# A nanobody against a universal stress protein

The starting design was a nanobody (VHH) of 112 residues, modelled with its binding loops and one framework face against helices and neighbouring loops of a universal stress protein from Burkholderiales.

Target sequence: MYKRILVPLDGSRFSEEIIPYAAGLAAVHDTDLTFLRVVNTASRKDEAAAYVEQLASAWNARSLCVLAPGDVAQAVLKESDHKPITLLAMTSRGHSGLAEALLGSVAQRVMRDAGGPVLMYHPNGRHDPGHLPVQVNHVMLALDGGTPSETMAGDAARFAQWINADLEVVSVIGSPTAAEIGEASTGEMTSLESSYVRSRAHQLGKQYGVEVNWDTLHGDPAKAITEHVGSRHDIILAMTTRRQDALEAAVLGSVTASCLRTAGVPVLMRLP

Starting nanobody: EVQLVESGGGLVQAGGSLRLSCVASGISIESNRLAWYRQPPGNERDWVATINEYSIRYADSVKGRFTVSRDNAKNTLYLQMNSLEPEDTATYYCWDKSSQIWGQGTLVTVSS

Folding the sequences together gives this model.
Amino acid sequence: MYKRILVPLDGSRFSEEIIPYAAGLAAVHDTDLTFLRVVNTASRKDEAAAYVEQLASAWNARSLCVLAPGDVAQAVLKESDHKPITLLAMTSRGHSGLAEALLGSVAQRVMRDAGGPVLMYHPNGRHDPGHLPVQVNHVMLALDGGTPSETMAGDAARFAQWINADLEVVSVIGSPTAAEIGEASTGEMTSLESSYVRSRAHQLGKQYGVEVNWDTLHGDPAKAITEHVGSRHDIILAMTTRRQDALEAAVLGSVTASCLRTAGVPVLMRLP
Amino acid sequence: EVQLVESGGGLVQAGGSLRLSCVASGISIESNRLAWYRQPPGNERDWVATINEYSIRYADSVKGRFTVSRDNAKNTLYLQMNSLEPEDTATYYCWDKSSQIWGQGTLVTVSS
């Protein structure tokens, strides 16, 4: 599926927190793992190059250091273009780590302009990202019945198959495709949603040759998904950002944004 | 089904110009991220240019000489290549990021 995993880093420990996941994904097929450091001033290039070279050596990765005054996001996107089958794996923030805004400016620009799935991790302030690759055993896909969710279903299934993970297909009672839910009985809604989710999971399993599990969840979508993830760290969420709205000012939808902030695992996501 | 069909390649002398076309079906060229790549004889594919809804990016080796444009009515992507050099000799491919589909390619030969 991917020929390279590209990890943009800004020199902060927060930006490094995705590396164990990126390394774990790269290890499945010995995929090219490349760490990218972009600097906006020439005076910082030697220090930045040394930083990224040392970090790459520790993870058996390649290193790149690029000078790009005034447009870090453009440099990241241009580097991803050099190999057409590149997965960008990055944190939602770097230097500002635990700041109130979910996405830093580079992450926002990458999400808008990448044109395909991006692996995004919200740094949690644990100052040691670990030294071992994370083996990802599960990809969790949240369905809502909409066209953007259906597009992501194919991407999630191919990704799970590519890394030898199973696909966990879930739906939350109260999804946007069921904006009218509310007053229907919980039993009736659960029965309908279970039939939909089970059927879709079996279709994806057959179509992509991936092991599947399925479930229906209840309550607030972001909270239900995050609680279903629990304390597991060998899982990636697969989500989309525009399944229901005609106008989008924000880069992410509210459910995806909340999951990214709180789930404690990477989110594979795309704009439709 | 997504298909990309390139055309417009041929033999041209150094300093000359060519315009390549990529006709798309199964996707909308207006909303998708599309790219031009080239494969010189005996070498790996190199990135040339990327276009999406908001921006166009060029490889340094072609910046200022090549221009990407699109015609939404014809669902066609163009690569205008000016001031061609022998090093531009390659098979040129159109690529769609969302589907990961390649065109069949069109050969450009630049003679000195």
């Amino acid at each position: 599926m991917y020929k390279r995993i590209l990890v943009p880093l800004d020199g902060s420990r927060f930006s490094e927190e995705i590396i164990p996941y990126a390394a774990g994904l790269a290890a499945v097929h010995d995929t090219d793992l490349t760490f990218l450091r972009v600097v906006n001033t020439a005076s910082r290039k030697d220090e930045a190059a040394a930083y990224v070279e040392q970090l790459a050596s520790a993870w058996n990765a390649r290193s790149l250091c690029v000078l790009a005054p005034g447009d870090v996001a453009q440099a990241v996107l241009k580097e991803s273009d050099h190999k057409p089958i590149t997965l960008l794996a990055m944190t939602s923030r770097g230097h500002s780590g635990l700041a109130e805004a979910l996405l830093g400016s580079v992450a926002q620009r990458v999400m808008r302009d990448a044109g395909g799935p991006v692996l995004m991790y919200h740094p949690n302030g644990r100052h040691d990202p670990g030294h071992l690759p994370v083996q990802v055993n599960h990809v969790m896909l949240a369905l809502d019945g909409g066209t953007p969710s259906e597009t992501m279903a194919g991407d999630a299934a191919r990704f799970a198959q590519w890394i030898n993970a199973d696909l966990e297909v879930v739906s939350v009672i109260g999804s946007p495709t069921a904006a009218e839910i509310g007053e229907a009985s919980t039993g009736e809604m659960t029965s309908l949603e279970s039939s939909y989710v089970r059927s879709r999971a079996h279709q994806l399993g057959k179509q992509y040759g991936v092991e599947v599990n399925w479930d229906t969840l209840h309550g607030d979508p972001a909270k239900a998904i995050t609680e279903h993830v629990g304390s597991r760290h060998d899982i990636i969420l697969a989500m989309t950002t525009r399944r229901q709205d005609a106008l989008e000012a924000a880069v992410l939808g509210s459910v995806t944004a909340s999951c990214l902030r709180t789930a404690g695992v990477p989110v594979l996501m795309r704009l439709p | 089904e997504v298909q990309l069909v390139e055309s417009g390649g041929g033999l041209v002398q150094a300093g000359g110009s060519l315009r390549l076309s990529c006709v798309a079906s199964g996707i909308s060229i207006e909303s998708n991220r599309l790219a031009w790549y080239r494969q010189p004889p005996g070498n790996e594919r190199d990135w040339v240019a990327t276009i999406n809804e908001y921006s166009i990016r060029y490889a340094d080796s072609v910046k200022g000489r090549f221009t990407v444009s699109r015609d939404n009515a014809k669902n066609t992507l163009y690569l205008q290549m000016n001031s061609l050099e022998p090093e531009d000799t390659a098979t040129y491919y159109c690529w769609d990021k969302s589907s990961q589909i390649w065109g069949q390619g069109t050969l450009v030969t630049v003679s000195s």

All structures and outcomes here were computed, and none was tested experimentally. Numbering is sequential along each chain rather than following an antibody scheme.

The nanobody's Arg33, Tyr37, Trp47, Thr50 and Arg57 surrounded Asp81 on a target helix, while its Asp60 formed a salt bridge with target Lys78. Nearby, its Tyr37, Trp95 and Trp102 rested against target Pro84, and CDR3 reached the target loop around Ala114. Each trial mutated the best design so far, the incumbent, and was compared with it.

## The target's Asp113 and the adjoining loop

Trial 1 made Asn52Arg in CDR2, where the asparagine had hydrogen-bonded to the backbone of target Asp113. The mutation was expected to hurt badly. No reliable binding arrangement emerged, perhaps because arginine was too long for a position so close to the target's main chain.

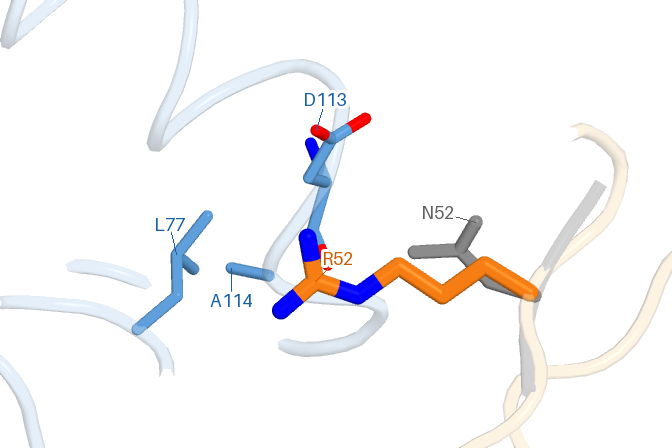
Asn52Arg overlaid on the incumbent's pose, with the old side chain gray, the new one orange, and target Leu77, Asp113 and Ala114 blue. Here and below, any dashes link polar atoms that lie close in one sampled model; a bond that most other predictions lack is treated as absent in the text.

Trial 2 introduced Lys97Gln in CDR3, replacing a lysine that hydrogen-bonded to the backbone of target Ala114. This was expected to help, and the variant became the incumbent. Gln97 only grazed target Ala114, Gly115 and Gly116. Elsewhere, the nanobody's Gln100 settled against target Ile85, and its Arg57 left target Gln74. These small shifts did not clearly explain the gain.

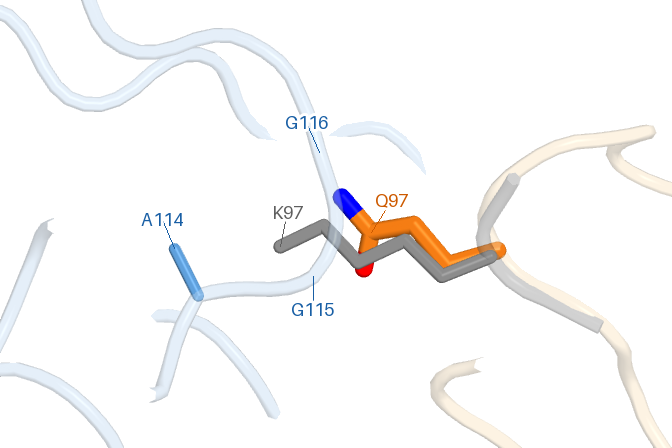
Lys97Gln beside target Ala114, Gly115 and Gly116.

## CDR2 and the edges of the site

Trial 3 combined Thr50Asp/Arg57Pro in CDR2. The threonine had hydrogen-bonded to target Asp81, while the arginine formed a salt bridge with it and lay against target Leu77 and Lys78. Together they were expected to hurt severely, and the complex could not be modelled with confidence. Aspartate might have repelled Asp81, or proline might have distorted the backbone; the trial could not separate these effects.

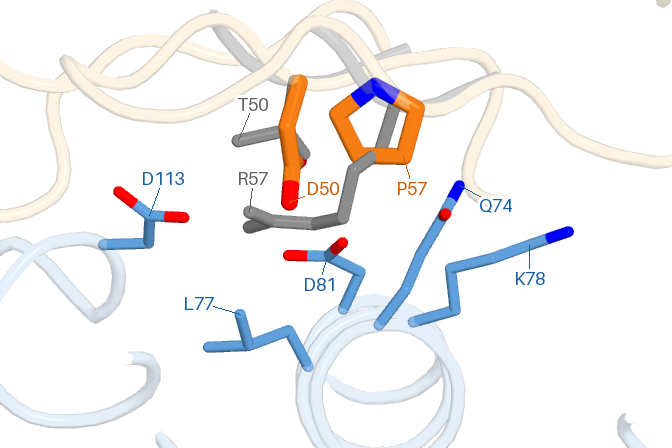
Thr50Asp/Arg57Pro overlaid on the incumbent's pose near target Leu77, Lys78 and Asp81.

In trial 4, Asn52Glu again replaced the asparagine bonded to the backbone of target Asp113. It too was expected to hurt greatly, leaving no dependable pose. Glutamate could have repelled Asp113, but since both charges had fared poorly, excess length was the simpler inference.

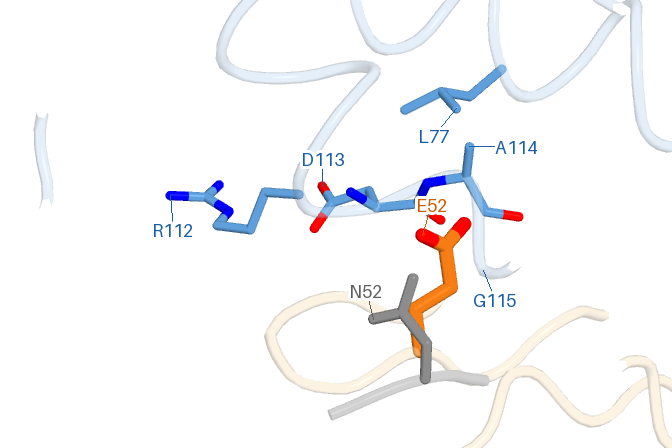
Asn52Glu overlaid on the incumbent's pose near target Arg112, Asp113 and Ala114.

Trial 5 tested Gln100Phe, at the CDR3 position that leaned on target Ile85. It was expected to make little difference, and the incumbent stayed. The ring reached target Met1 and Tyr2 as well as Ile85, and the nanobody's Trp95 also met Ile85. However, its Tyr54 lost contact with target Arg243, so gains and losses may have cancelled.

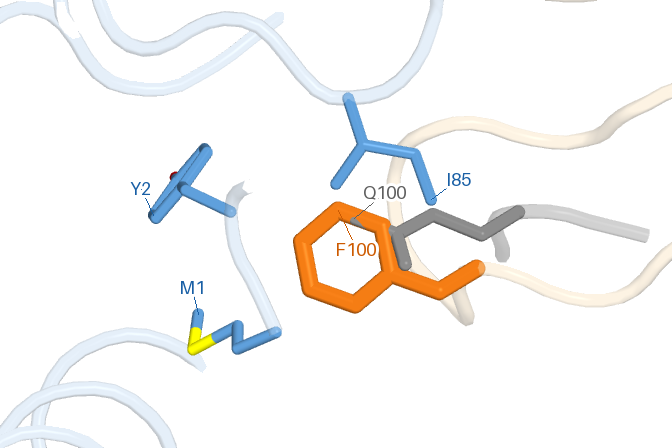
Gln100Phe beside target Met1, Tyr2 and Ile85.

Trial 6 paired Arg33Gln in CDR1 with Ser55Ile in CDR2. The arginine had formed a salt bridge with target Asp81, bonded to the Ala114 backbone and rested on Ala114 and Gly115; the serine had only brushed target Asp113. The pair was expected to hurt heavily, and no convincing complex formed. Losing the charge that faced Asp81 was a plausible cause, but so was added bulk at position 55.

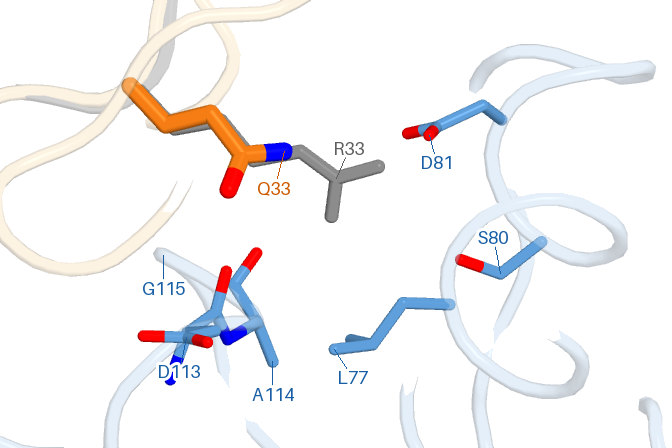
Arg33Gln overlaid on the incumbent's pose near target Asp81, Ala114 and Gly115.

Thr50Asn/Tyr54Glu followed in trial 7. Thr50 had bonded to target Asp81, and Tyr54, also in CDR2, had lain against target Arg112 and Arg243, hydrogen-bonding to the latter. This combination was expected to hurt a great deal, with the nanobody's placement left uncertain. Asparagine may have fitted poorly beside Asp81, or glutamate may have come too near target Asp113.

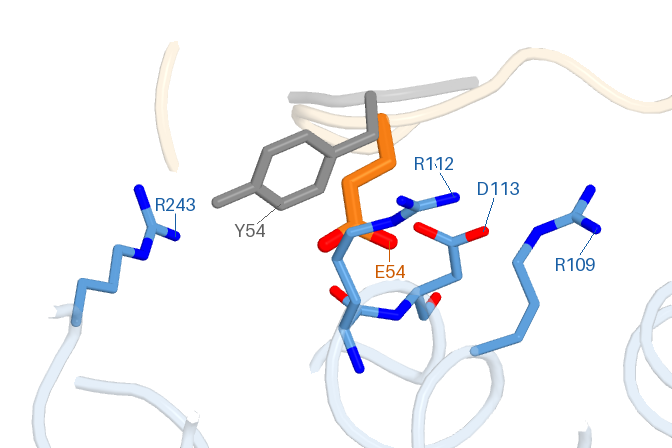
Tyr54Glu overlaid on the incumbent's pose near target Arg112, Asp113 and Arg243.

Trial 8 made Ser55Tyr alone, changing the serine that skimmed target Asp113. The mutation was expected to hurt badly and gave no trustworthy pose. Together with the earlier isoleucine variant, this suggested that position 55 had little room, however light its contact appeared.

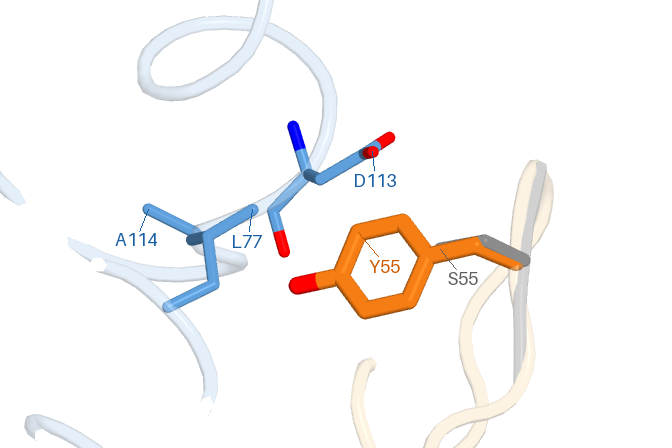
Ser55Tyr overlaid on the incumbent's pose near target Leu77, Asp113 and Ala114.

In trial 9, Tyr54Ala removed the ring that met target Arg112 and Arg243. This was expected neither to help nor to hurt, and was not kept. Alanine lightly touched target Arg112 and Asp113, while the nanobody's Arg57 gained a hydrogen bond to the Asp113 backbone. The ring seemed dispensable, so its loss alone was unlikely to explain trial 7.

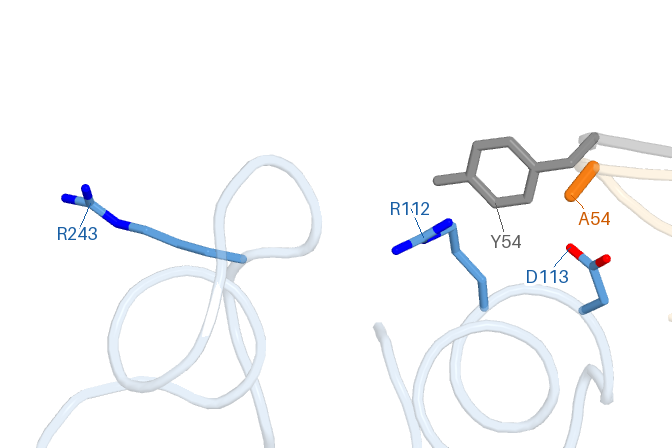
Tyr54Ala beside target Arg112, Asp113 and Arg243.

## The helix bearing Lys78 and Asp81

Trial 10 tested Arg57Ser, shortening the side chain that lay along target Leu77 and Lys78 and paired with Asp81. It was expected to hurt severely, and no well-defined complex remained. In this incumbent, the arginine's charge or reach was apparently needed to hold the nanobody against the helix.

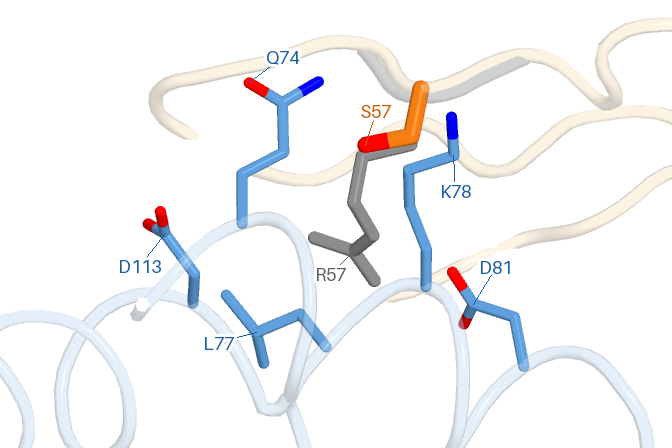
Arg57Ser overlaid on the incumbent's pose near target Leu77, Lys78 and Asp81.

Trial 11 made Arg57Ser/Tyr58Arg, removing the same arginine and replacing a CDR2 tyrosine that just reached target Lys78. Again the change was expected to hurt greatly, with no reliable pose. An arginine one position along did not compensate, although its own effect was obscured because Arg57Ser alone had done similar damage.

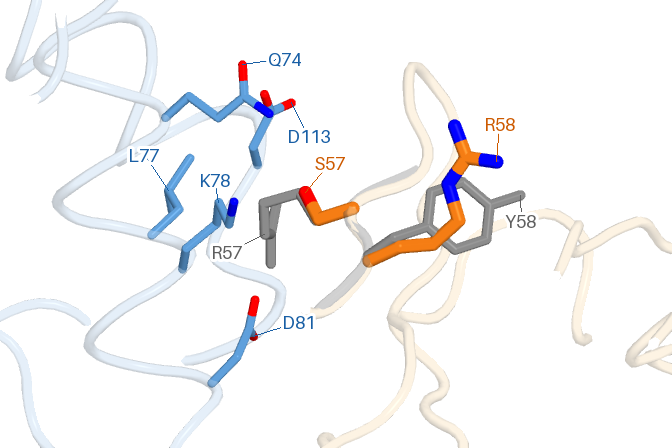
Arg57Ser/Tyr58Arg overlaid on the incumbent's pose near target Leu77, Lys78 and Asp81.

## Around Asp113 and the target's N-terminus

Trial 12 joined Asn52Ser in CDR2 to Ser98Asn in CDR3. Asn52 had bonded to the backbone of target Asp113, and Ser98 had made only glancing contact with target Arg270. The pair was expected to help, and both mutations were carried forward.

Ser52 hydrogen-bonded to target Asp113, as did the backbone of the nanobody's Tyr54, while Asn98 bonded to target Arg270. CDR2 gave up its contacts with target Arg243. A smaller residue at position 52 may have let the loop settle closer to Asp113, consistent with the arginine and glutamate results, but neither mutation could be credited separately.

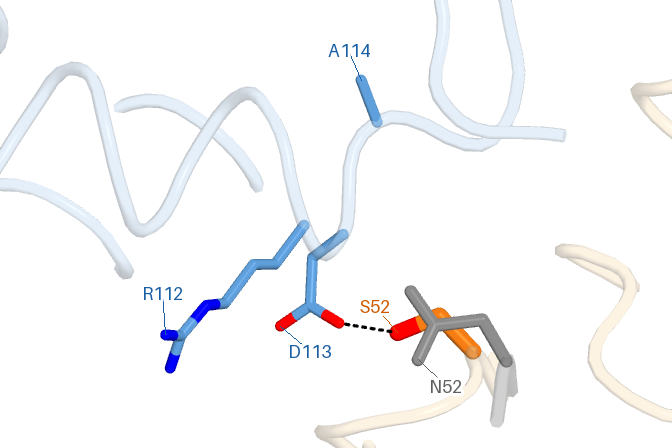
Asn52Ser beside target Arg112, Asp113 and Ala114.

Trial 13 revisited Gln100Phe, at a glutamine that now scarcely reached target Ile85. This time it was expected to help, giving a new incumbent. Phe100 nestled against target Met1, Tyr2 and Pro117, a largely nonpolar patch suited to an aromatic ring. The nanobody's Trp95 moved from target Pro84 to Ile85, and its Asn98 exchanged the bond to target Arg270 for one to the Gly115 backbone. Unlike in trial 5, there was no Arg243 contact left to lose, which may partly explain the difference.

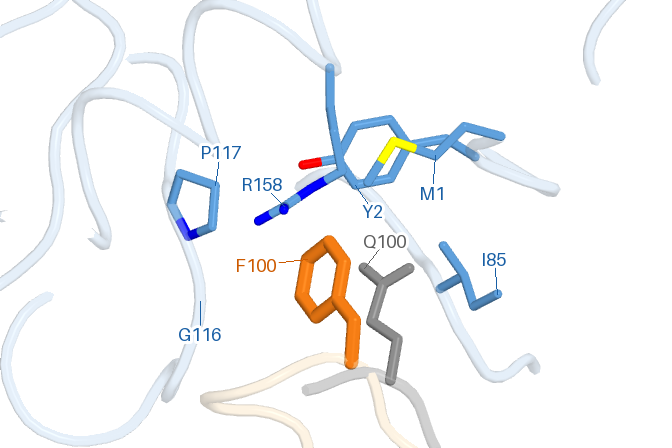
Gln100Phe beside target Met1, Tyr2, Ile85 and Pro117.

## CDR2 and CDR3 along the helix

Trial 14 combined Arg57Ser/Gln97Lys. Arg57 had by then formed salt bridges with target Asp81 and Asp113 and lain along Gln74, Leu77 and Lys78; Gln97 had rested on target Gly115. The combination was expected to help and became the incumbent.

Ser57 sat against target Lys78, and the restored Lys97 hydrogen-bonded to target Ser80. The nanobody's Arg33 shifted, gaining a salt bridge with target Asp113 and bonds to the backbone of Leu77 and Asp113, while its Asp60 lost the salt bridge with target Lys78. Arg33 seemed to take over part of Arg57's role. Whether Lys97 or the mutations kept since trial 10 made Ser57 acceptable remained unresolved.

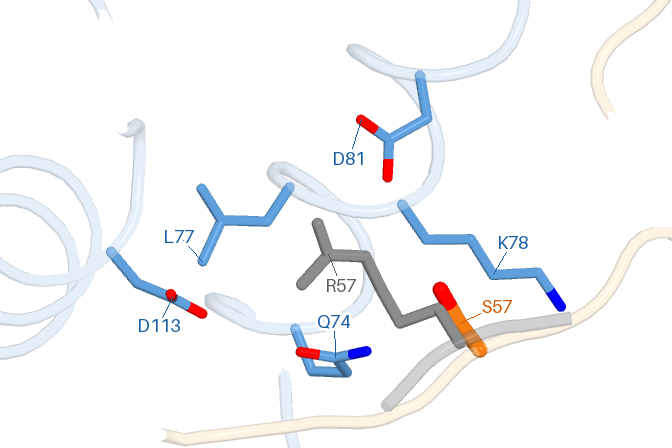
Arg57Ser beside target Leu77, Lys78, Asp81 and Asp113.

Trial 15 made Tyr58Phe, removing the hydroxyl from a residue at the fringe of target Lys78. No real change was expected, and the tyrosine was retained. Phenylalanine made the same faint contact, suggesting that the hydroxyl contributed little.

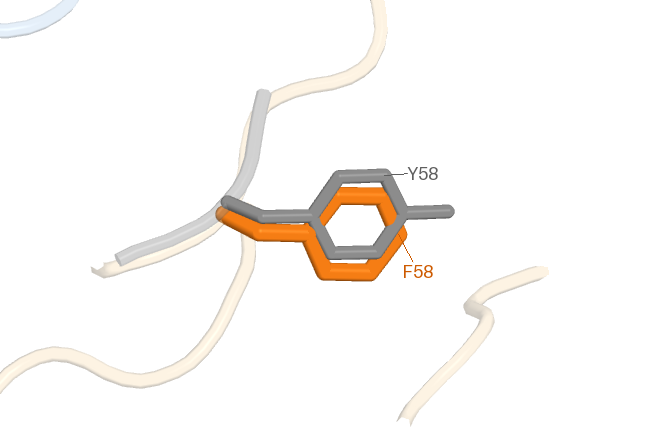
Tyr58Phe, with no target residue close enough to be drawn.

Trial 16 introduced Lys97Tyr/Phe100Ile in CDR3. The lysine had bonded to target Ser80, and the phenylalanine had covered target Met1, Tyr2, Ile85 and Pro117. These mutations were expected to hurt substantially. The nanobody shifted, with Tyr97 bonding to target Asp81 and leaning on Gly115, while Ile100 only brushed Met1, Pro117 and a few charged target residues. Poorer filling of the nonpolar patch, crowding by tyrosine, or both could have been responsible.

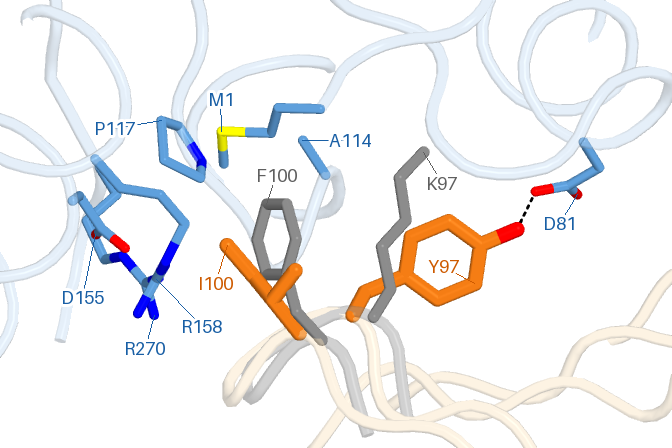
Lys97Tyr/Phe100Ile beside target Met1, Asp81, Ala114 and Pro117.

In trial 17, Ser57Tyr/Trp95Thr replaced the serine against target Lys78 and the CDR3 tryptophan against target Ile85. The pair was expected to hurt, though less than the preceding one. Tyr57 met target Gln74 and bonded to Asp113, but Thr95 made no lasting contact. CDR2 regained target Arg243, while its Ser55 lost a hydrogen bond to target Gln74. Losing the tryptophan's nonpolar surface was a plausible cause, although the tyrosine could also have contributed.

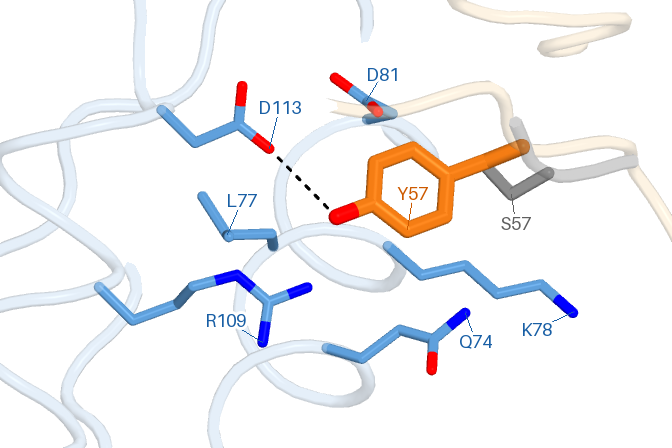
Ser57Tyr beside target Gln74, Lys78 and Asp113.

## What the target wants from a binder

The best design overall came from trial 14. It differed from the start by Asn52Ser/Arg57Ser/Ser98Asn/Gln100Phe, with position 97 back at lysine. Its interface was modelled confidently, and it was predicted to be far better than the starting nanobody.

Final nanobody: EVQLVESGGGLVQAGGSLRLSCVASGISIESNRLAWYRQPPGNERDWVATISEYSISYADSVKGRFTVSRDNAKNTLYLQMNSLEPEDTATYYCWDKNSFIWGQGTLVTVSS

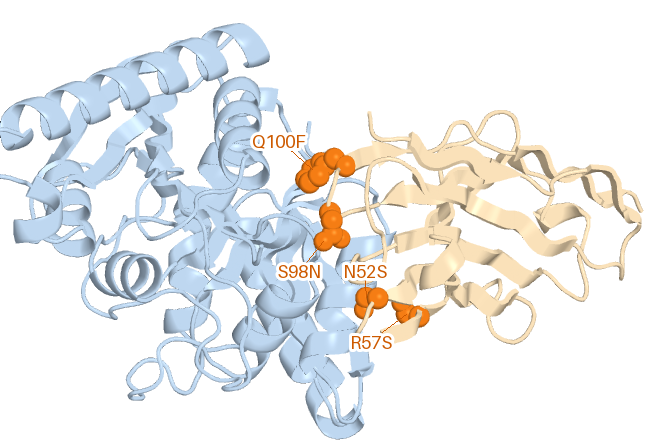
The whole final complex, with the target pale blue, the nanobody pale orange and side chains that differ from the start as orange spheres.

The predictions favored a positive charge facing target Asp81 and Asp113, supplied by the nanobody's Arg33, with small hydroxyl-bearing side chains at positions 50, 52 and 55 hydrogen-bonding to these acids. The nanobody's Lys97 and Asn98 added polar contacts with target Ser80 and Gly115, although neither was shown to help alone.

Beside this polar centre, the predictions favored aromatic packing: the nanobody's Phe100 on target Met1, Tyr2, Ile85 and Pro117, and its Trp95 on Ile85. Framework Tyr37 and Trp102 on target Pro84, and Trp47 along the target helix, were present at the start and the finish but were never varied. The Tyr54 ring, the Tyr58 hydroxyl and contact with target Arg243 appeared dispensable.

The predictions argued against long or bulky side chains at nanobody positions 52 and 55 and, less certainly, against replacing Arg33 or Thr50 or shrinking the aromatics at 95 and 100. Position 57 depended on its surroundings: serine was favored only in a design that also carried Ser52, Lys97, Asn98 and Phe100.